The starting design is an antibody Fv, with a heavy chain (HC) and a light chain (LC), set against ribonuclease P protein component 4 from an unclassified member of Candidatus Micrarchaeota.

Target sequence: MKRGNQPGSDEIARGRVERLLELAVETYGRDPELAGKYVARARKIAQKHRFSISSKLYCKKCGVPRIPGRTVRVRIKSQTLLYTCLSCNNVKKYSYSSKKTKG

Starting design: VH: QVQLVQSGAEVKKPGASVKVSCKASGYTFISYDINWVRQAPGQGLEWMGWIEPGFGVTNYAQKVQGRVTMTADTSTSTAYMDLRSLRSDDTAVYYCARSNDIFTPGGGGGMDVWGQGTTVTVSS VL: DIVMTQTPLSLSVTPGQPASISCKSSQSLVNKKGKNALYWYLQKPGQPPQLLIYEASNRFSGVPDRFSGSGSGTDFTLKISRVEAEDVGIYYCMQMLTLSFTFGQGTKVEIK

In silico complex, binder last:
């Protein structure tokens, strides 16, 4: 039986993940290492319950929470979202255009 | 349980501004984008823009670019649409609608929850 | 901007009969994950729009199975197998392929 098919269990897990990510943001300024641990814990819970966490909430490469102007810079350029981790300089791009059509 | 509740109807004169609010409840506000869509009397739906409330990133339809500002207050889970320099053809019902976070590639449940609408009338 | 063109713009249907609405986009709506970023909405009289179909063919929660969506690329169809009185309203297609979304003109469905 798939984990996460029980409505109450999945709802609780999603709530825990959301709270941990909020705590990571709140904690980052005074204890970046602890903030990273909150992100890591949230990722483990999401993995256990087979759901994903939005890439806007943390840097997948270095694990810091994404905080606008502090740990991440976000821009839109030519139908592309660009975010740059200010902690590890990793750049993530999301292009919103169709695949090239074949004639 | 998931709900978007909008502010009440507005009557404005040409050249004024209007600010419509959209209060979200029943879900994590920063996990979804808020769209603003308007509908003039007897006309179709016109998308005006979206805001991503976590980063404050916005994108506006070209027709309203320069006259609109969309904002969000995460402490109150409320989105706002401020439309300036009103003209009679801005008379419409204004809707807010949530959609999947634009930072999640390939996600696409569409605009699944809509506010009740706010009528804005612009007349001399 | 991607232009979305619906046909017909108006449709009168005898109760119990099928209805079919076409939506054509000015460019392909297939995104980088191979999904069609095409959505169908119904706006019943006096109500806000409600989502019917997401990603061209998936029924949203609570939508009756008489509604079906099909198509890919630039050509899409919404079908109602047996129109009921509660299906009266204006149907819109919408694209969410790019960061700037666009609606079709709408198709008004009435009962004869």
């Amino acid at each position: 039986m798939k984990r996460g098919n029980q409505p109450g269990s999945d709802e609780i897990a999603r709530g825990r993940v959301e709270r941990l990510l909020e705590l990571a943001v709140e904690t980052y300024g005074r204890d970046p290492e602890l903030a990273g641990k909150y992100v890591a814990r949230a990722r483990k819970i999401a993995q256990k319950h087979r759901f994903s966490i939005s890439s806007k909430l943390y840097c997948k490469k270095c694990g810091v929470p994404r905080i606008p102007g502090r740990t991440v810079r976000v821009r839109i350029k030519s139908q592309t979202l660009l975010y740059t981790c200010l902690s590890c300089n990793n750049v993530k791009k999301y292009s919103y255009s169709s695949k090239k059509t074949k004639g | 349980q998931v709900q978007l509740v909008q502010s009440g109807a507005e009557v404005k004169k040409p050249g004024a501004s209007v600010k419509v609010s959209c209060k979200a409840s029943g879900y994590t506000f920063i996990s979804y984008d808020i769209n603003w869509v308007r509908q003039a009397p007897g006309q179709g739906l016109e998308w005006m823009g979206w805001i991503e409330p976590g980063f404050g990133v916005t994108n506006y339809a070209q027709k309203v670019q320069g006259r609109v500002t969309m904002t969000a207050d995460t402490s109150t889970s409320t989105a706002y649409m401020d439309l300036r320099s009103l003209r009679s053809d801005d008379t419409a019902v204004y809707y807010c609608a949530r959609s999947n976070d634009i930072f999640t590639p390939g996600g696409g449940g569409g605009m699944d929850v809509w506010g009740q609408g706010t009528t804005v009338t612009v007349s001399s | 901007d991607i232009v979305m063109t619906q046909t017909p713009l108006s449709l009168s249907v005898t109760p119990g009969q099928p209805a079919s609405i076409s939506c054509k986009s000015s460019q392909s709506l297939v995104n980088k994950k191979g999904k069609n970023a095409l959505y169908w909405y119904l706006q019943k009289p006096g109500q806000p729009p409600q989502l019917l179909i997401y990603e061209a063919s998936n029924r949203f929660s609570g939508v009756p199975d008489r509604f079906s969506g099909s198509g890919s690329g630039t050509d899409f169809t919404l079908k109602i197998s047996r129109v009921e009185a509660e299906d009266v309203g204006i149907y819109y297609c919408m694209q969410m392929l790019t960061l700037s979304f666009t609606f079709g003109q709408g198709t008004k469905v009435e009962i004869k």

Residues are numbered sequentially along each chain, and those without HC or LC belong to the target. All structures and binding effects here are computed, not measured.

The HC covers a mixed basic and hydrophobic surface. HC Phe55 rests against Lys56, Arg66, Pro68, Val72 and Val74, while HC Glu52 forms a salt bridge with Lys56. HC Thr28 hydrogen-bonds to Glu18, and CDR-H3 reaches Leu81, Tyr83 and Tyr94. CDR-L3 meets Gln79 and the stretch from Tyr96 to Ser98.

## HC F55L

The first swap is HC F55L, and predicted binding worsens. Leucine keeps the hydrophobic character of HC Phe55 but lacks the broad ring that spans the patch from Lys56 to Val74. The variant has no reliable pose, so lost coverage in this setting is only a possible cause.

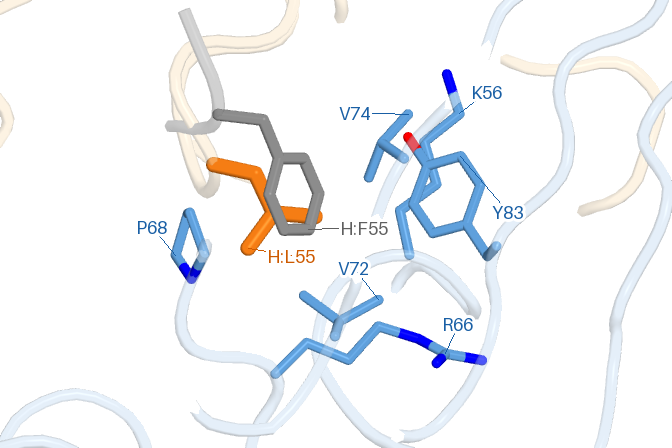
HC F55L near Lys56, Arg66, Pro68 and Val74, with the old side chain gray, the new one orange and target residues blue. Here and below, any dashes link polar atoms that lie close in one sampled model; some don't hold up in repeat predictions, and the text doesn't count them.

## HC I30E

Against the parent sequence, HC I30E is predicted to bind more weakly. HC Ile30 hydrogen-bonds to Lys56 through its backbone, which glutamate could also do. The variant's placement is uncertain, though the added charge may sit poorly with Glu18 in the vicinity.

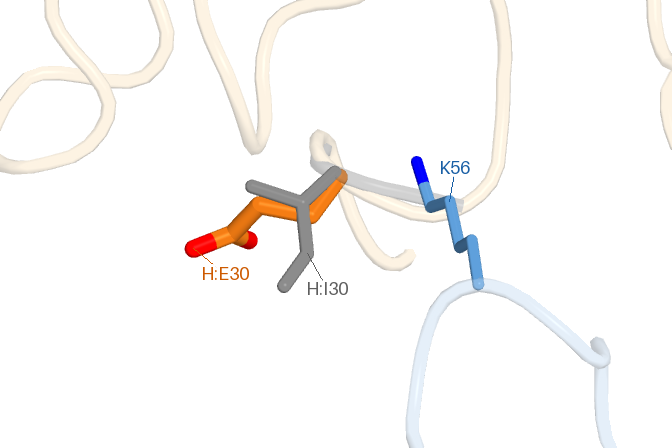
HC I30E beside Lys56, with the variant laid onto the earlier pose.

## HC P105V + LC S100N

For HC P105V + LC S100N, the prediction is reduced binding. HC Pro105 lies against Tyr94 and constrains its loop, while LC Ser100 only grazes Gln79. Valine may loosen the loop, or asparagine may fit badly, but no dependable pose emerges to support either idea.

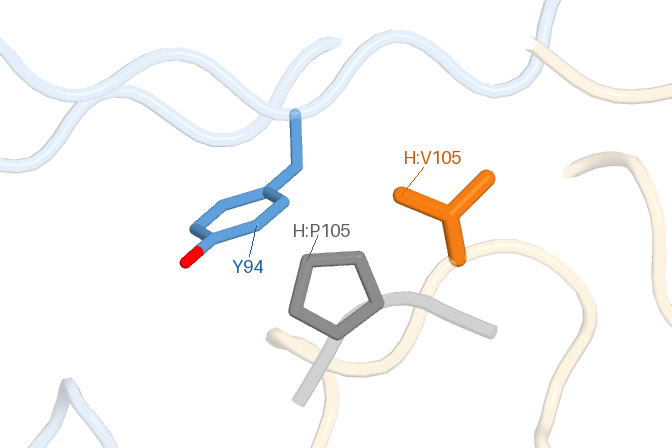
HC P105V beside Tyr94.

## LC S28T + LC L99I

With LC S28T + LC L99I, computed binding worsens. LC Ser28 merely brushes Ser98, whereas LC Leu99 nestles against Gln79 and Tyr96 and bonds to Gln79 through its backbone. Both swaps add a branch next to the main chain, which could disturb that fit. The pose is unresolved, and neither swap can be singled out.

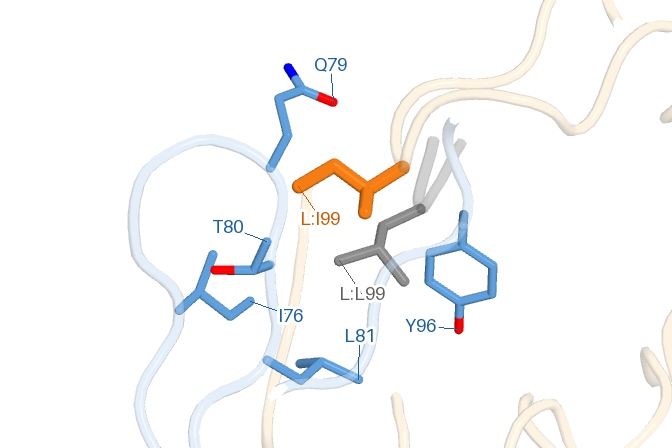
LC L99I among Ile76, Gln79, Leu81 and Tyr96.

## LC K32Y

Compared with the parent sequence, LC K32Y is expected to bind more weakly. LC Lys32 makes glancing contact with Ser95 and Ser97. A rigid ring may be harder to accommodate there than a flexible chain, but the variant cannot be placed with confidence.

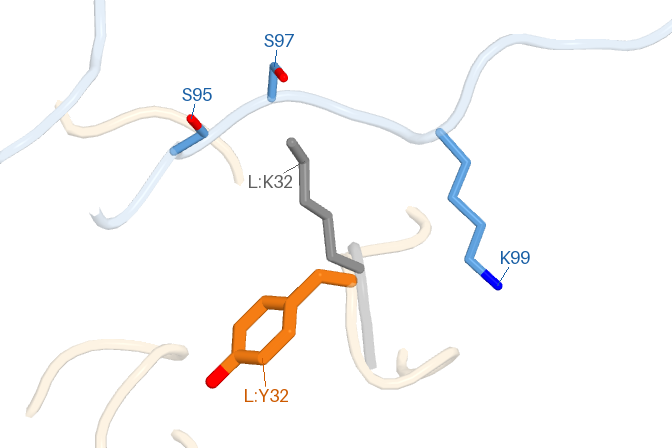
LC K32Y near Ser95, Ser97 and Lys99, with the variant laid onto the earlier pose.

## HC T58A + LC S100T

The prediction for HC T58A + LC S100T is enhanced binding. HC residue 58 skims Ile76 as either threonine or alanine, but LC Thr100 gains a hydrogen bond to Gln79 that serine did not make. Its methyl group may help orient the hydroxyl, though the two swaps are not tested separately.

New packing also joins HC Asn59 to Ile76, LC Val30 to Lys99 and LC Thr98 to Gln79. This variant becomes the parent sequence.

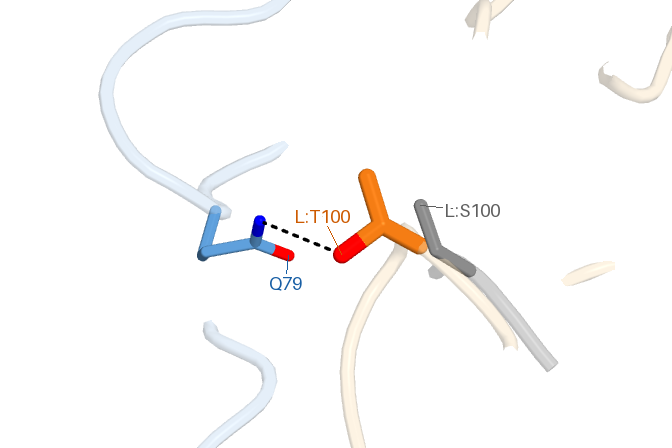
LC S100T beside Gln79.

## HC F55L + LC L97I

Under HC F55L + LC L97I, predicted binding holds about level. HC Leu55 keeps Lys56, Pro68 and Tyr83 but gives up Arg66, Val72 and Val74. LC Ile97 lies on Ser97 and Ser98 just as leucine did. The ring thus appears dispensable in this setting, but the parent sequence is retained.

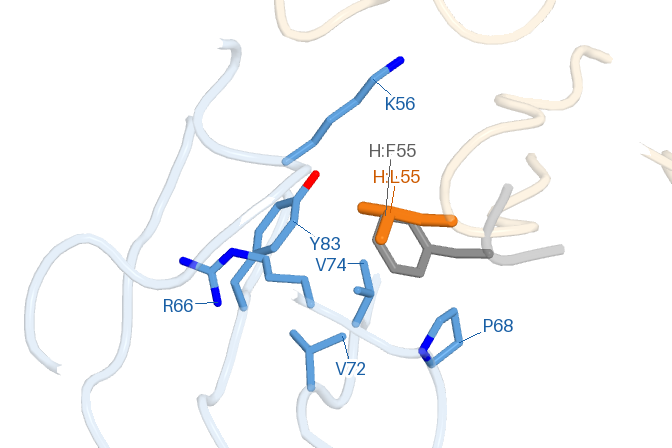
HC F55L among Lys56, Arg66, Pro68, Val72, Val74 and Tyr83.

## HC S31D + LC T98H

Set beside the parent sequence, HC S31D + LC T98H is predicted to bind far more weakly. HC Ser31 has only a light contact with Lys56, and LC Thr98 sits against Gln79. Aspartate might seem a natural partner for lysine, yet it could also be repelled by Glu18, and histidine may crowd Gln79. Without a trustworthy pose, both ideas remain conjecture.

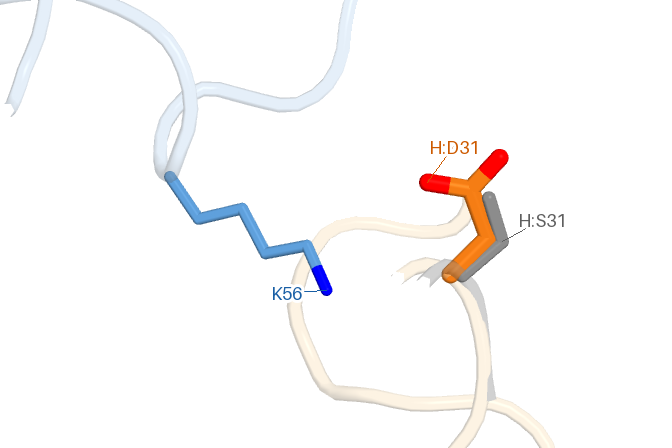
HC S31D beside Lys56, with the variant laid onto the earlier pose.

## HC G54E + LC V30A

For HC G54E + LC V30A, the prediction is sharply reduced binding. HC Gly54 just reaches Pro68, while LC Val30 both packs against Lys99 and pairs backbones with it. Alanine offers less packing surface, and replacing glycine restricts the shapes CDR-H2 can adopt. Either could matter, as the variant finds no clear pose.

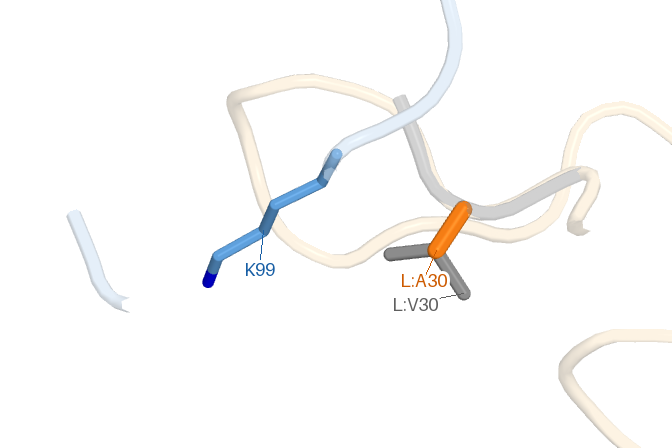
LC V30A beside Lys99, with the variant laid onto the earlier pose.

## HC S31V + HC F55L

With HC S31V + HC F55L, computed binding improves. The pose shifts: HC Val31 packs against Glu18, where serine had only grazed Lys56, and HC Leu55 keeps Arg66, Pro68 and Tyr83 from the ring's wider patch. HC Thr28 gains Glu22 and HC Ile30 gains Leu57. The salt bridge to Lys56 passes from HC Asp101 to HC Asp33, and HC Ile102 leaves Leu81 and Tyr96.

Since neither earlier variant with HC Leu55 improved, valine is a plausible contributor, perhaps by covering the nonpolar stem of Glu18. It is never tested alone, however, and both swaps enter the parent sequence.

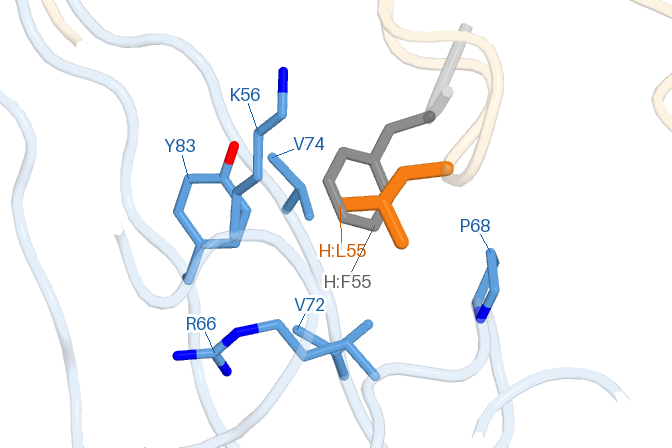
HC F55L near Lys56, Arg66, Pro68 and Tyr83.

## HC I102P

Relative to this parent sequence, HC I102P is expected to bind more weakly. HC Ile102 pairs its backbone with that of Ser54 and leans on Leu57. Proline has no amide hydrogen and restricts the backbone, which may explain why it ends up against Tyr96 in a shifted pose. HC Asp101 takes back the Lys56 salt bridge from HC Asp33, while HC Ile30 loses Leu57 and HC Phe103 loses Arg14.

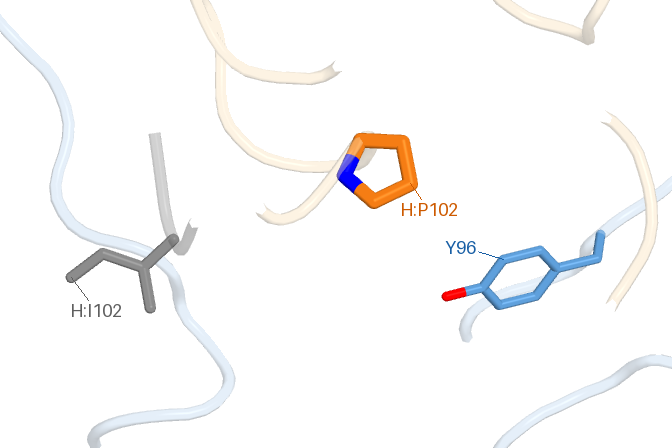
HC I102P beside Tyr96, with the old binder laid onto the new pose.

## HC I102F + HC P105S

The prediction for HC I102F + HC P105S is greatly reduced binding. HC Phe102 touches Leu21, Ile53, Ser54 and Leu57, but the backbone bond to Ser54 disappears. HC Ser105 makes no lasting contact where proline rested on Ser54. As the pose moves, HC Ile30 loses Leu57 and HC Phe103 loses Ile53. The larger ring may displace its neighbours, or the loop may suffer without proline.

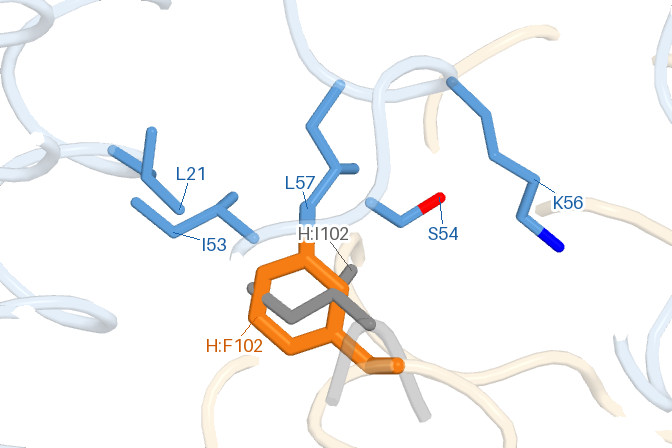
HC I102F among Leu21, Ile53, Ser54 and Leu57.

## HC Y32D + HC G54K

Under HC Y32D + HC G54K, predicted binding worsens. HC Asp32 brushes Lys56, where tyrosine had no steady partner. HC Lys54 reaches past glycine's slight contact with Pro68 to meet Leu57 and hydrogen-bond to the Arg66 backbone. The binder shifts and gains further contacts with Lys56, but HC Thr28 loses Glu22, HC Ile30 loses Leu57 and HC Trp50 loses Leu81. The new polar contacts apparently fail to repay the lost packing.

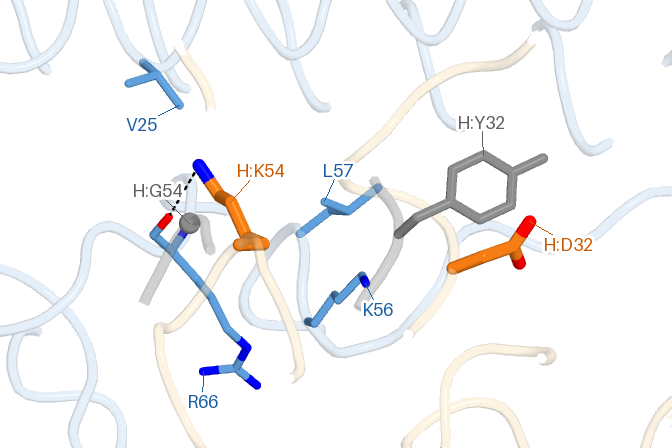
HC G54K + HC Y32D near Val25, Lys56, Leu57 and Arg66.

## LC T98Q

Against the parent sequence, LC T98Q is predicted to bind more weakly. The longer side chain trades Gln79 for Tyr96, and the pose moves. HC Tyr32 gains a hydrogen bond to Glu18, but HC Ile30 loses Leu57 and HC Phe103 loses Ile53. Together with the histidine variant, this suggests that a compact residue suits the space beside Gln79.

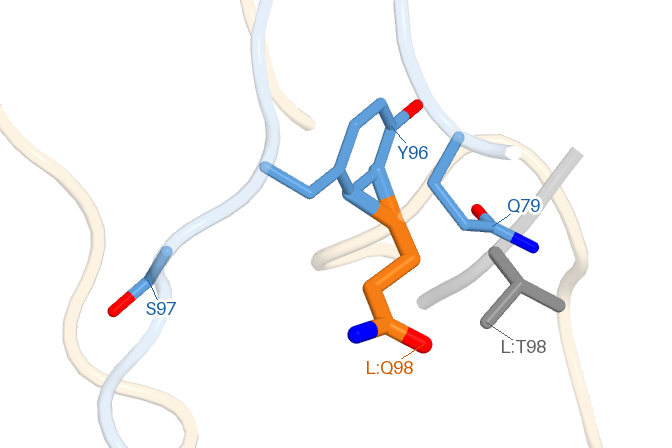
LC T98Q near Gln79, Tyr96 and Ser97.

## HC E52M

For HC E52M, the prediction is greatly enhanced binding. In the parent sequence, HC Glu52 lies against Lys56 and hydrogen-bonds to Tyr83, but HC Asp33 supplies the salt bridge. Methionine touches both target residues only lightly, so the benefit may come from removing a partly buried charge that is no longer needed.

HC Val31 gains a backbone bond to Lys56, and LC Ser28 gains one to Ser98. HC Trp50 moves from Leu81 to Ile76, while HC Leu55 releases Pro68 and Tyr83. The swap is kept.

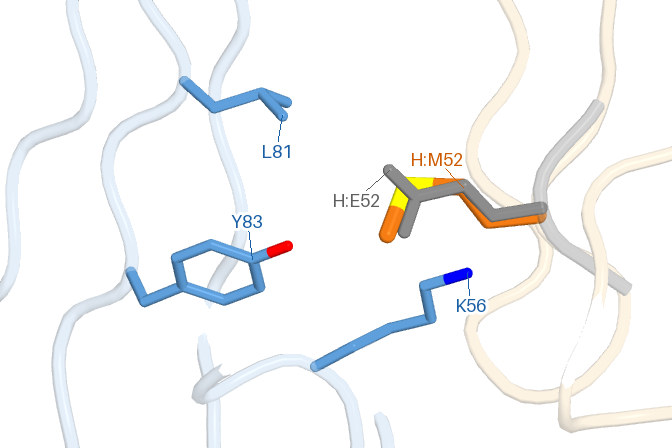
HC E52M near Lys56, Leu81 and Tyr83.

## What the target favors

The best design carries HC S31V + HC E52M + HC F55L + HC T58A + LC S100T. Its interface is modelled with confidence, and it is predicted to bind far better than the start.

Final design: VH: QVQLVQSGAEVKKPGASVKVSCKASGYTFIVYDINWVRQAPGQGLEWMGWIMPGLGVANYAQKVQGRVTMTADTSTSTAYMDLRSLRSDDTAVYYCARSNDIFTPGGGGGMDVWGQGTTVTVSS VL: DIVMTQTPLSLSVTPGQPASISCKSSQSLVNKKGKNALYWYLQKPGQPPQLLIYEASNRFSGVPDRFSGSGSGTDFTLKISRVEAEDVGIYYCMQMLTLTFTFGQGTKVEIK

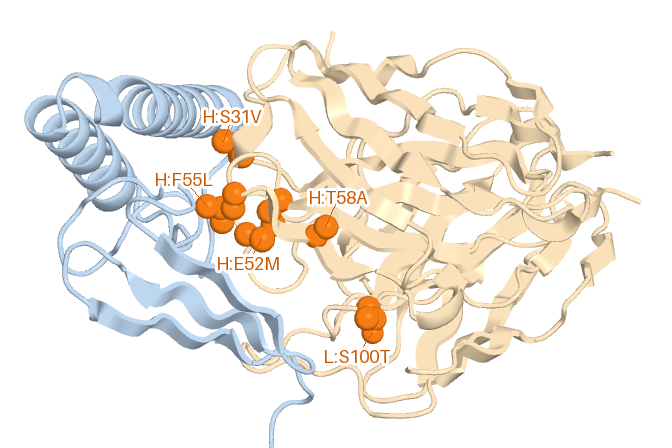
The final complex, with the target pale blue, the binder pale orange and the side chains that differ from the start as orange spheres.

The predictions favor one acidic partner for Lys56, HC Asp33, supported by backbone hydrogen bonds, with an uncharged residue at HC position 52. Around this centre they favor nonpolar packing: HC Ile30 on Glu22, Val25 and Leu57; HC Val31 on Glu18; HC Phe103 on Val17, Phe51 and Ile53; and HC Trp50 and HC Val57 on Ile76. HC Ile102 and HC Pro105 hold CDR-H3 against Ser54. Leucine serves at HC position 55, though its value depends on the surrounding sequence.

The preferred LC surrounds Gln79 with compact LC Thr98, hydrophobic LC Leu99 and the hydroxyl of LC Thr100, while LC Ser28 and LC Val30 make backbone bonds to Ser98 and Lys99.

The predictions disfavor added acids in CDR-H1, charged replacements for HC Gly54, proline or a ring at HC position 102, loss of HC Pro105, and greater bulk at LC positions 32 and 98, although several of these cautions rest on paired swaps. Above all, they discourage new contacts that come at the cost of the packing around Leu57 and Ile53.